# Reshaping a nanobody interface against curli assembly protein CsgC

Target, CsgC from Burkholderiales: MVADVPLQVWLETNANAHPSIVVPYVQSTEEKQIHYELRATNKGHAGTSEVSQSGTISIPAKTPTALSKMSLSTTQDSRCQIDLTLTESGMPANTYHFDCPR

Starting nanobody: QVQLVESGGGMVQPGGSLRLSCAASGFSFNVLALSWVRRAPGKGPEWVSYIFIFSGRTIYADSVKGRFTISRDNAKNTLYLQMNSLKPEDTALYYCAREDYIDGKSIHYWGQGTQVTVSS

Co-folded model of the target and the binder:
């Protein structure tokens, strides 16, 4: 077994909520402790805003695990991007990029 | 008050099929996922399948992929697990579970379970 199998990472979003809701999930074959940073950046004509959340969480083996829950206000006139950075102790960080819910 | 009530278990021969149902109640905006978990005799809990509320995405344990299908009926607030090609290894107490996200953490609620027995 290769000990460095990548985490499975995805974003669950509720674009129908006001404000929109995003919840990043991870799934690992092995139990791990992960530091996460979730950042949403919104660039519009009036400037740039950024919302971030971070924490450390233990991920049970094989179990989809929610990392955090973030509320976002998005508009059609702005560019919005979500970045999730995951760090395991002693390993380089990995950054995952997502589009904001429309 | 969260209530999860499973039904549809029973005894079936190998290769048979069963459909489990879970009636879910207790209104919450914090719900993220519904799932099926099973506990075989002498073993700890094993997650079988998830369905995520926002996207409808489904995920299955490798041991049941291609044989089991999770689904839900939003109008009836009911979760289903269609189990086909059942094997003796599928014998377990099957629980319906709900994951809520509250105060920075996931909280899981479980029903009482419904027994599935697969034997010749």
């Amino acid at each position: 077994m290769v000990a460095d199998v990548p985490l499975q990472v995805w974003l669950e979003t509720n674009a129908n909520a006001h404000p929109s809701i995003v919840v990043p999930y991870v799934q690992s074959t092995e139990e791990k402790q992960i530091h996460y940073e979730l950042r949403a950046t919104n660039k519009g004509h009036a400037g740039t805003s950024e919302v971030s959340q971070s924490g450390t969480i233990s991920i049970p083996a094989k179990t989809p695990t929610a990392l955090s829950k973030m509320s976002l206000s998005t508009t059609q006139d702005s560019r919005c991007q979500i970045d999730l950075t995951l760090t395991e102790s002693g390993m380089p960080a990995n950054t995952y990029h997502f589009d904001c819910p429309r | 008050q969260v209530q999860l009530v499973e039904s549809g278990g029973g005894m079936v021969q190998p290769g048979g099929s069963l459909r489990l149902s879970c009636a879910a109640s207790g209104f919450s905006f914090n719900v993220l996922a519904l799932s099926w978990v099973r506990r075989a005799p002498g073993k700890g809990p094993e997650w079988v399948s998830y369905i995520f509320i926002f996207s409808g995405r489904t995920i299955y344990a490798d041991s049941v992929k291609g044989r089991f299908t999770i689904s839900r009926d939003n109008a009836k607030n009911t979760l289903y697990l269609q189990m086909n090609s059942l094997k003796p290894e599928d014998t377990a107490l099957y629980y319906c579970a709900r994951e809520d996200y509250i105060d920075g953490k996931s909280i899981h609620y479980w029903g009482q379970g419904t027994q599935v027995t697969v034997s010749s």

The starting nanobody covered a β-sheet surface that included target Trp10, Glu12, Ile21, Val23 and Tyr25, together with the target loop from Thr63 to Lys69. Residues are numbered sequentially along each chain, not by an antibody scheme.

All structures and binding changes were computed, and none was measured in the laboratory. Each step applied one or two swaps to the binder, always starting from the best design so far and being compared with it.

## Step 1: p.Leu32Tyr

Leu32, in CDR1, rested against target Val23. With tyrosine in its place, the nanobody was a far poorer predicted binder and could not be placed reliably on the target. The ring may have been too bulky for this spot.

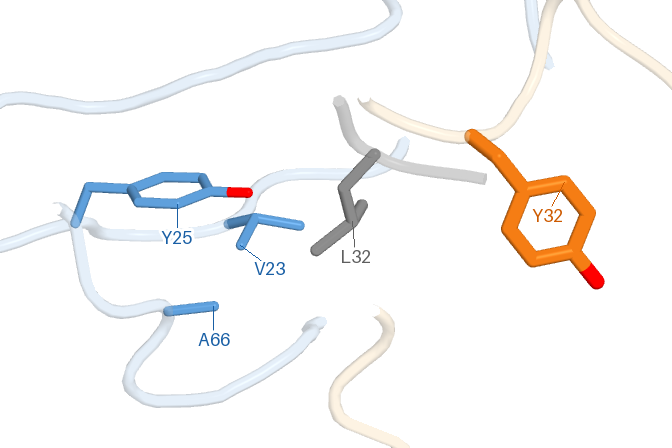
The p.Leu32Tyr variant laid onto the earlier pose, with the old side chain gray, the new one orange, and target Val23, Tyr25 and Ala66 blue. Here and below, any dashes link polar atoms that lie close in one sampled model; the text goes by what most predictions agree on, which may be fewer bonds.

## Step 2: p.Leu32Asn

The same leucine beside target Val23 was swapped for asparagine, which is similar in size but polar. The predicted effect was negative. Asn32 hydrogen-bonded to target Tyr25 and Lys69, but these bonds apparently did not repay the lost hydrophobic contact with Val23.

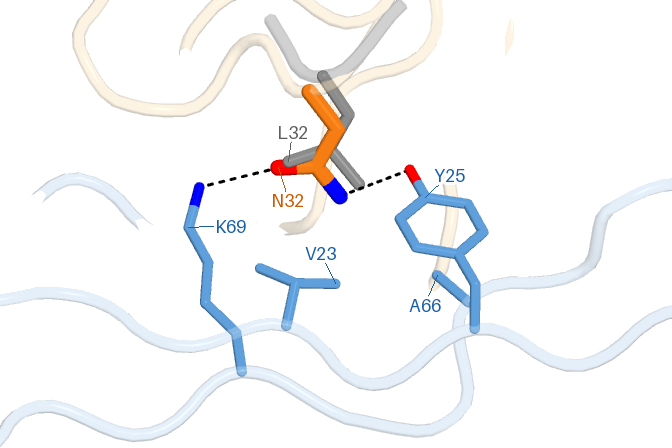
The p.Leu32Asn swap beside target Val23, Tyr25, Ala66 and Lys69.

## Step 3: p.Tyr101Leu

In CDR3, Tyr101 lay along target Ala66, Ser68 and Lys69 and hydrogen-bonded to the backbone of Leu67. Leucine here gave a poorer predicted binder. It touched target Val23 and Lys69, and binder Phe54 lost some packing. The target loop probably suited a broad ring with a polar tip better.

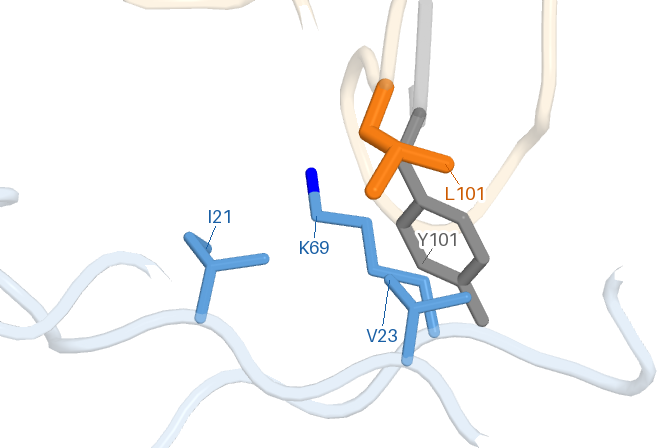
The p.Tyr101Leu swap near target Ile21, Val23 and Lys69, with the old binder laid onto the new pose.

## Step 4: p.Arg57Leu

Arg57, in CDR2, leaned on target Trp10 and formed a salt bridge with Glu12. Swapping it for leucine had a negative predicted effect. Leu57 still reached Trp10, so the missing charge pair was the likely cost.

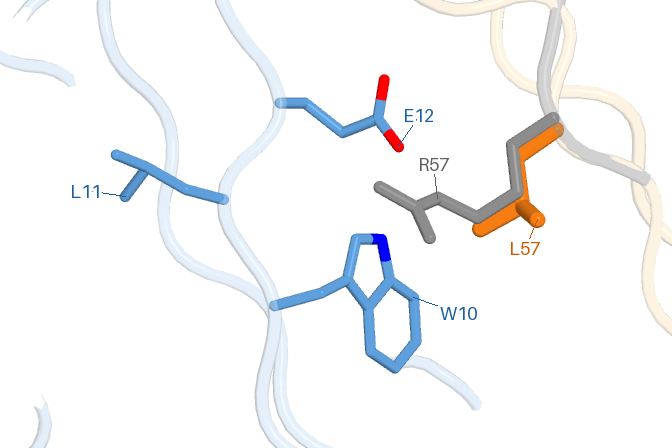
The p.Arg57Leu swap beside target Trp10, Leu11 and Glu12.

## Step 5: p.Phe54Arg

Arginine replaced Phe54, a CDR2 residue that covered target Glu12, Thr13, Asn14 and Ile21. The predicted effect was strongly negative, and no dependable binding arrangement emerged. A flexible, charged chain was presumably a poor substitute for a flat ring here.

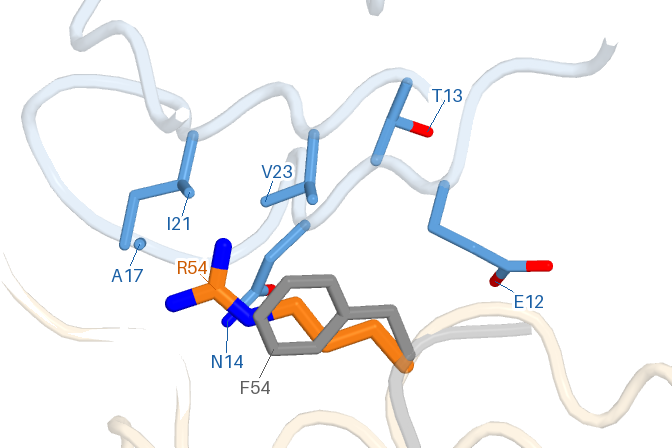
The p.Phe54Arg variant laid onto the earlier pose, near target Glu12, Thr13, Asn14 and Ile21.

## Step 6: p.Phe52Lys

Phe52, also in CDR2, sat among target Trp10, Glu12, Tyr25 and Pro64. The lysine variant was a much poorer predicted binder, with no trustworthy pose. Although Glu12 offered an opposite charge, the surrounding rings probably favored an aromatic partner.

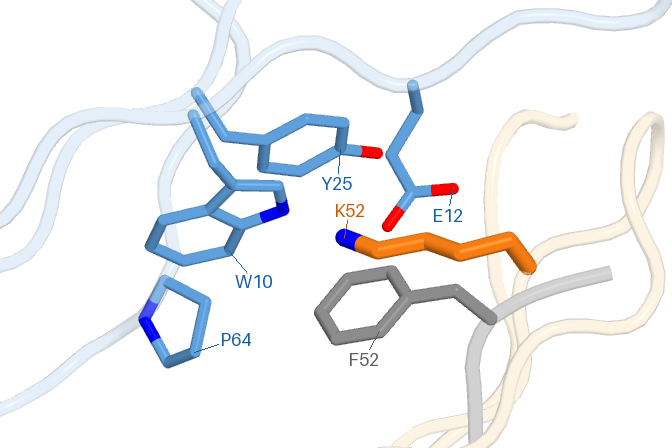
The p.Phe52Lys swap among target Trp10, Glu12, Tyr25 and Pro64.

## Step 7: p.Tyr50Val + p.Tyr101Asn

Two tyrosines gave way to smaller residues: Tyr50 of CDR2, which touched target Pro64, and Tyr101, which spanned target Ala66 to Lys69. Their joint predicted effect was negative. Val50 only grazed Pro64, and Asn101 retained just Lys69. Reduced coverage of the loop was a plausible cause, though neither swap could be blamed alone.

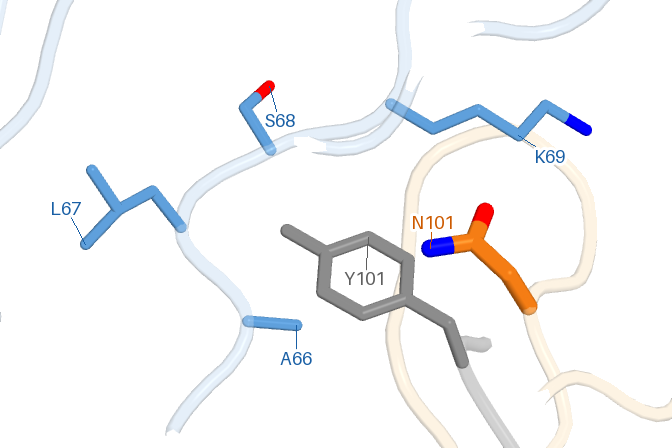
The p.Tyr101Asn swap beside target Ala66, Leu67, Ser68 and Lys69.

## Step 8: p.Ala33Gly

Ala33, in CDR1, made only glancing contact with target Tyr25. Removing its methyl group produced a poorer predicted binder. Gly33 had no consistent target partner, and contacts shifted around binder Tyr50, Phe54 and Arg57. Glycine may have loosened the loop, something the contacts alone could not establish. The starting nanobody remained the best design so far.

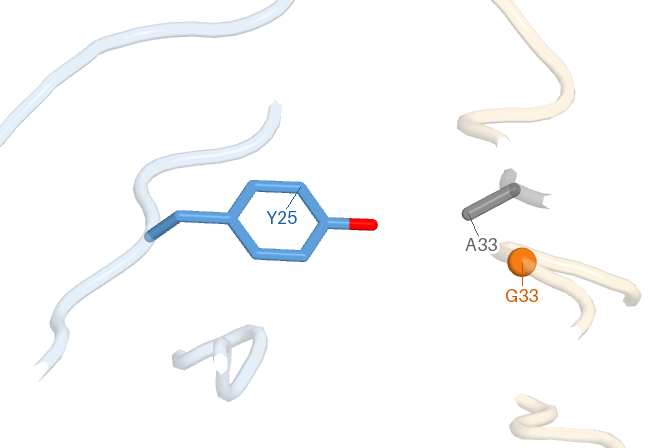
The p.Ala33Gly swap next to target Tyr25.

## Step 9: p.Phe54Tyr + p.Glu99Gln

One swap added a hydroxyl to Phe54, which lay over target Glu12 to Asn14 and Ile21. The other neutralized Glu99 of CDR3, which hydrogen-bonded to target Tyr25. The predicted effect was positive, and both swaps were carried forward.

Tyr54 lay against target Asn14, Ile21 and Lys69 and hydrogen-bonded to that lysine. Gln99 kept the Tyr25 bond and added bonds to the backbone of target Pro64 and Ala66; an amide can donate hydrogen bonds, which a charged carboxylate cannot. Binder Tyr50 also bonded to the Pro64 backbone, while some packing on target Trp10 and Ala66 disappeared. The added bonds probably helped, but each swap's share was unresolved.

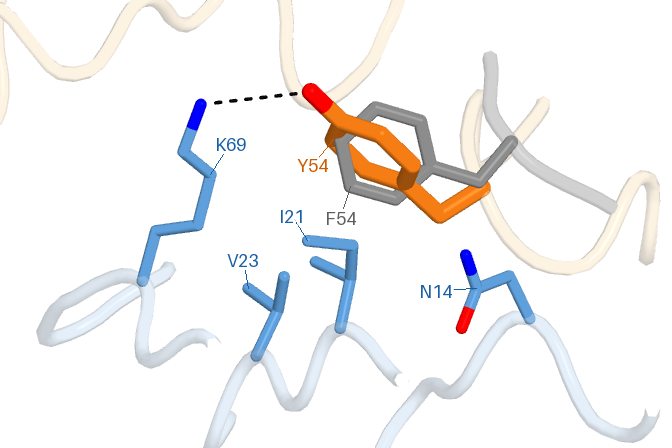
The p.Phe54Tyr swap near target Asn14, Ile21, Val23 and Lys69, with the old binder laid onto the new pose.

## Step 10: p.Tyr101Lys

Tyr101 now rested on target Ser68 and Lys69. Lysine in this position made a far poorer predicted binder whose placement was uncertain. Losing the ring and bringing a positive charge near Lys69 could both have contributed.

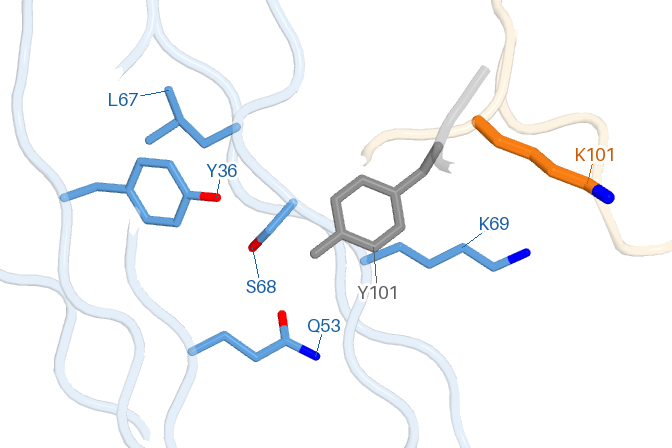
The p.Tyr101Lys swap near target Tyr36, Gln53, Leu67, Ser68 and Lys69.

## Step 11: p.Tyr54Glu

Glutamate was substituted for Tyr54, the partner of target Asn14, Ile21 and Lys69. A large negative predicted effect followed. Rather than pairing with Lys69, Glu54 touched target Asn14 and Ala15 and bonded to the Ala15 backbone. Binder Tyr50 and Gln99 lost hydrogen bonds, suggesting that the ring had helped to seat the wider interface.

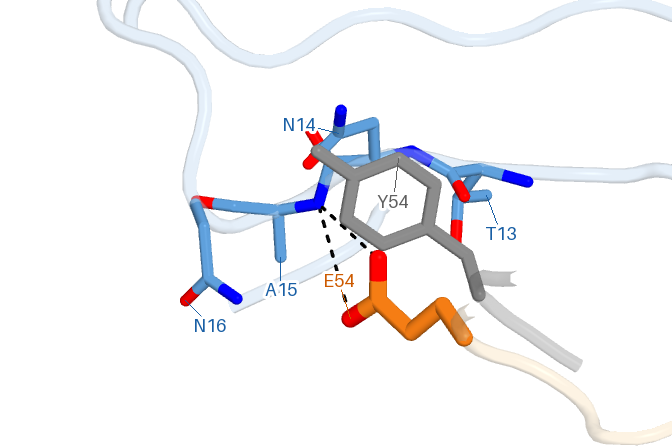
The p.Tyr54Glu swap near target Thr13 to Asn16, with the old binder laid onto the new pose.

## Step 12: p.Leu32Phe

Leu32, by now touching target Val23 and Lys69, was swapped for phenylalanine. This was a much poorer predicted binder, and no convincing complex formed. Because phenylalanine lacks the hydroxyl of the tyrosine tried earlier, ring bulk was the likelier problem in both cases.

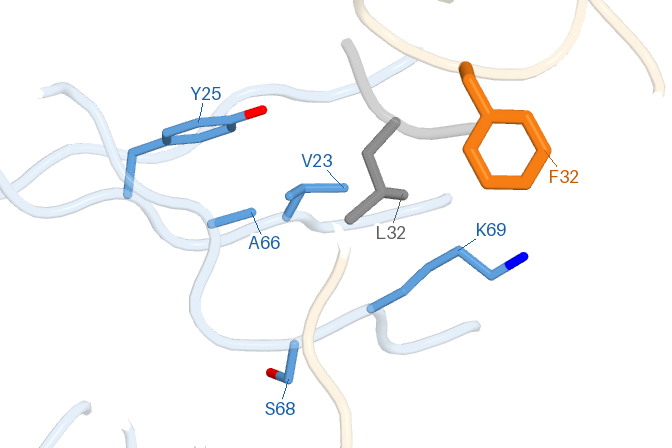
The p.Leu32Phe variant laid onto the earlier pose, near target Val23, Tyr25, Ala66 and Lys69.

## Step 13: p.Tyr54Leu

Leucine replaced the Tyr54 ring that met target Asn14, Ile21 and Lys69. The predicted effect was negative, though less so than with glutamate. Leu54 contacted target Glu12, Thr13, Asn14 and Val23, but the Lys69 bond vanished, as did the binder's bonds to the Pro64 backbone. Hydrophobic packing seemed to replace only part of what tyrosine supplied.

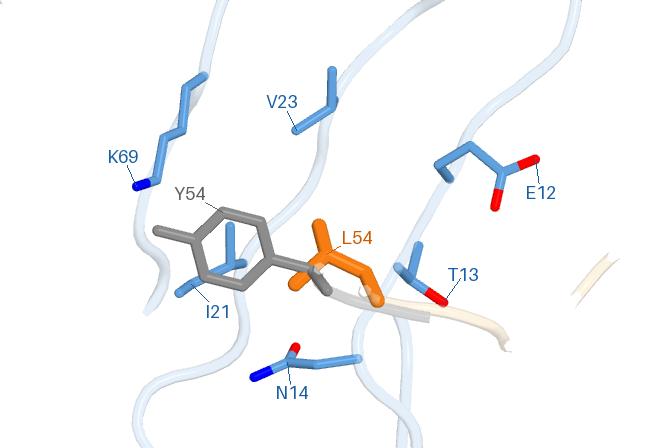
The p.Tyr54Leu swap among target Glu12, Thr13, Asn14, Ile21, Val23 and Lys69.

## Step 14: p.Leu32Trp + p.Phe52Ile

This pair enlarged Leu32, beside target Val23 and Lys69, and removed the Phe52 ring from target Glu12 and Tyr25. The predicted effect was strongly negative, leaving the pose too uncertain to interpret. Crowding at position 32 would fit the earlier aromatic swaps, but isoleucine may also have done harm.

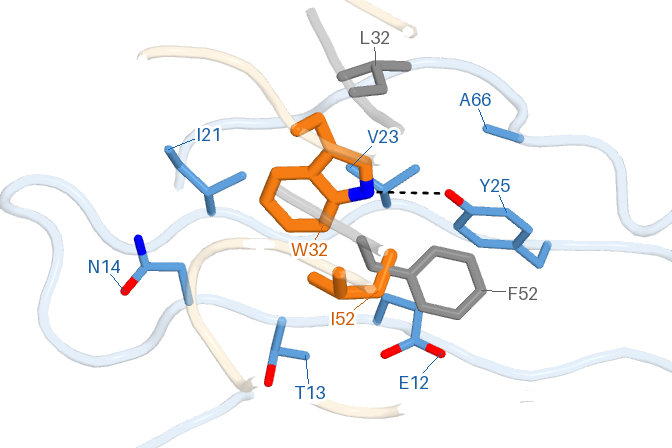
The p.Leu32Trp + p.Phe52Ile swaps near target Glu12, Ile21, Val23 and Tyr25.

## Step 15: p.His108Phe

His108, in CDR3, scarcely reached target Thr65. Phenylalanine there yielded a better predicted binder, and the swap was kept. Phe108 settled against target Thr63. Binder Gln99 gained packing on target Ala66 but lost its bonds to Tyr25 and Pro64. The less polar ring probably covered this edge of the loop more favorably.

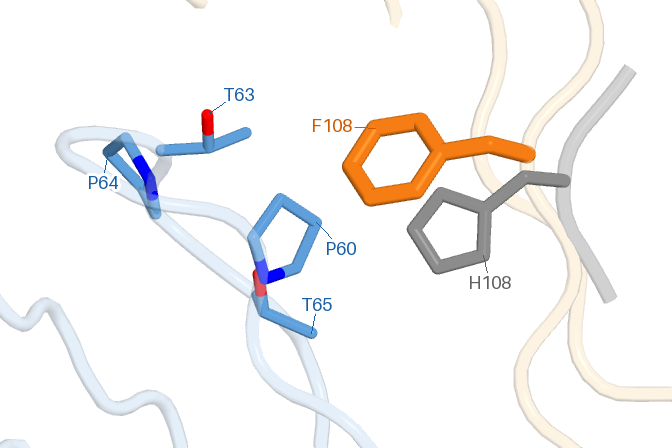
The p.His108Phe swap beside target Pro60, Thr63, Pro64 and Thr65.

## Step 16: p.Leu32Glu + p.Phe52Asn

Polar residues replaced both Leu32, against target Val23 and Lys69, and Phe52, against target Glu12 and Tyr25. The result was a far poorer predicted binder. Glu32 formed a salt bridge with Lys69 but left Val23, Asn52 touched only Glu12, and binder Tyr54 lost its packing on target Ile21 and Lys69. The new charge pair apparently could not offset the combined loss of nonpolar contact.

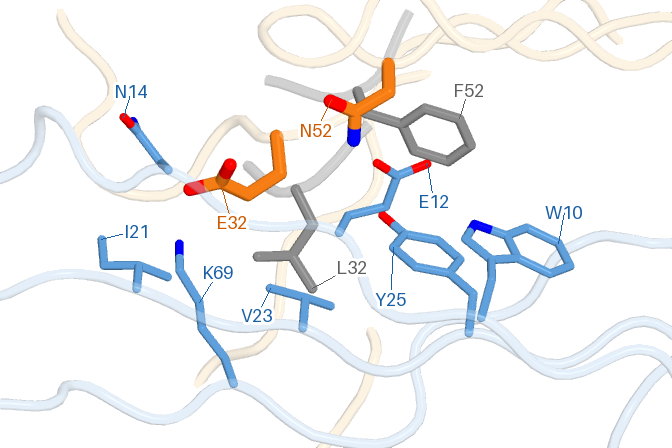
The p.Leu32Glu + p.Phe52Asn swaps near target Glu12, Val23, Tyr25 and Lys69.

## Step 17: p.Ser55Thr + p.Ser106Asn

Ser55 of CDR2 touched and hydrogen-bonded to target Glu12, while Ser106 of CDR3 bonded to the backbone of target Ala66. Enlarging them to threonine and asparagine had a negative predicted effect. Both new residues kept those contacts, which therefore did not explain the result. Elsewhere the interface shifted, with binder Trp47 and Tyr50 losing interactions with target Pro64.

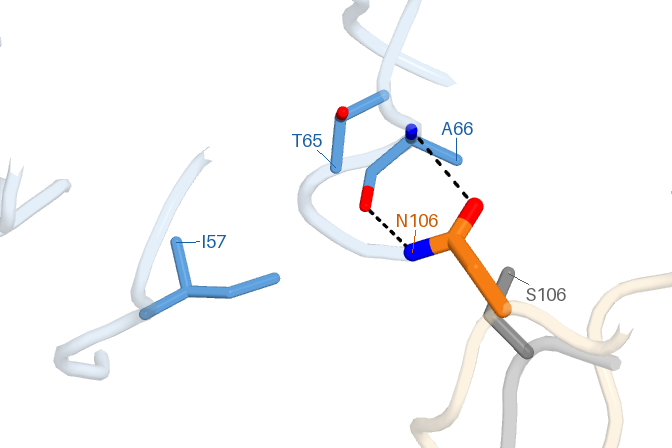
The p.Ser106Asn swap near target Ile57, Thr65 and Ala66, with the old binder laid onto the new pose.

## Step 18: p.Ser106Val

Ser106, with its bond to the target Ala66 backbone, was swapped for valine. The predicted effect was positive, and the swap was retained. Val106 gave up the bond and nestled against target Ile57, Ala66 and Leu67. Binder Gln99 regained its bond to target Pro64, binder Tyr101 bonded to target Gln53, and binder Phe108 reached target Pro60. Burying a hydrophobic patch was probably worth more than the serine's hydrogen bond.

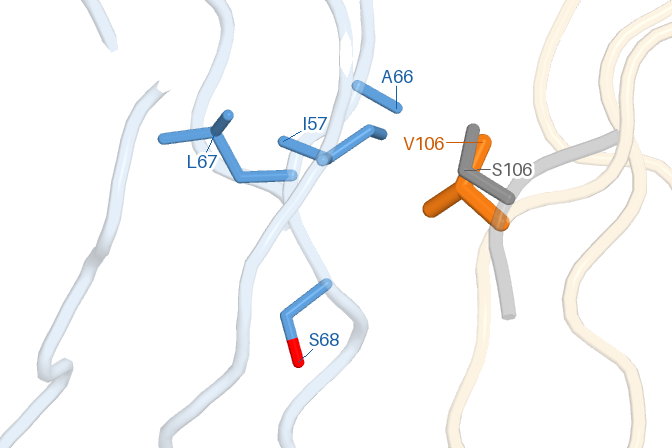
The p.Ser106Val swap beside target Ile57, Ala66, Leu67 and Ser68.

## The final design: p.Phe54Tyr + p.Glu99Gln + p.Ser106Val + p.His108Phe

The best design overall came from step 18. It was a far better predicted binder than the starting nanobody, and its interface was modelled with confidence.

Final sequence: QVQLVESGGGMVQPGGSLRLSCAASGFSFNVLALSWVRRAPGKGPEWVSYIFIYSGRTIYADSVKGRFTISRDNAKNTLYLQMNSLKPEDTALYYCARQDYIDGKVIFYWGQGTQVTVSS

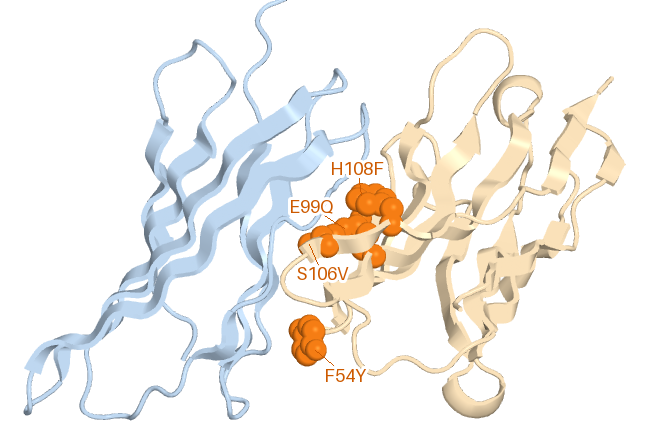
The whole final complex, with the target pale blue, the binder pale orange, and side chains that differ from the start as orange spheres.

## What CsgC wants from a binder

On the target's sheet, the predictions favored a medium-sized aliphatic residue at binder position 32 against target Val23, and an aromatic ring at 52 against target Trp10 and Tyr25. Tyrosine at 54 combined packing on target Ile21 with a hydrogen bond to Lys69. Binder Ser55 and Arg57 supplied polar partners for target Glu12.

Along the target's loop, they favored tyrosine at binder position 101, valine at 106 and phenylalanine at 108. Binder Tyr50 and Gln99 bonded to the loop's backbone, although neither position was tested alone.

The predictions disfavored aromatic or polar residues at 32, glycine at 33, leucine in place of Arg57, and the charged or smaller replacements tried for the rings at 52, 54 and 101. A new hydrogen bond or salt bridge did not improve predicted binding when it came at the expense of well-fitted nonpolar contact.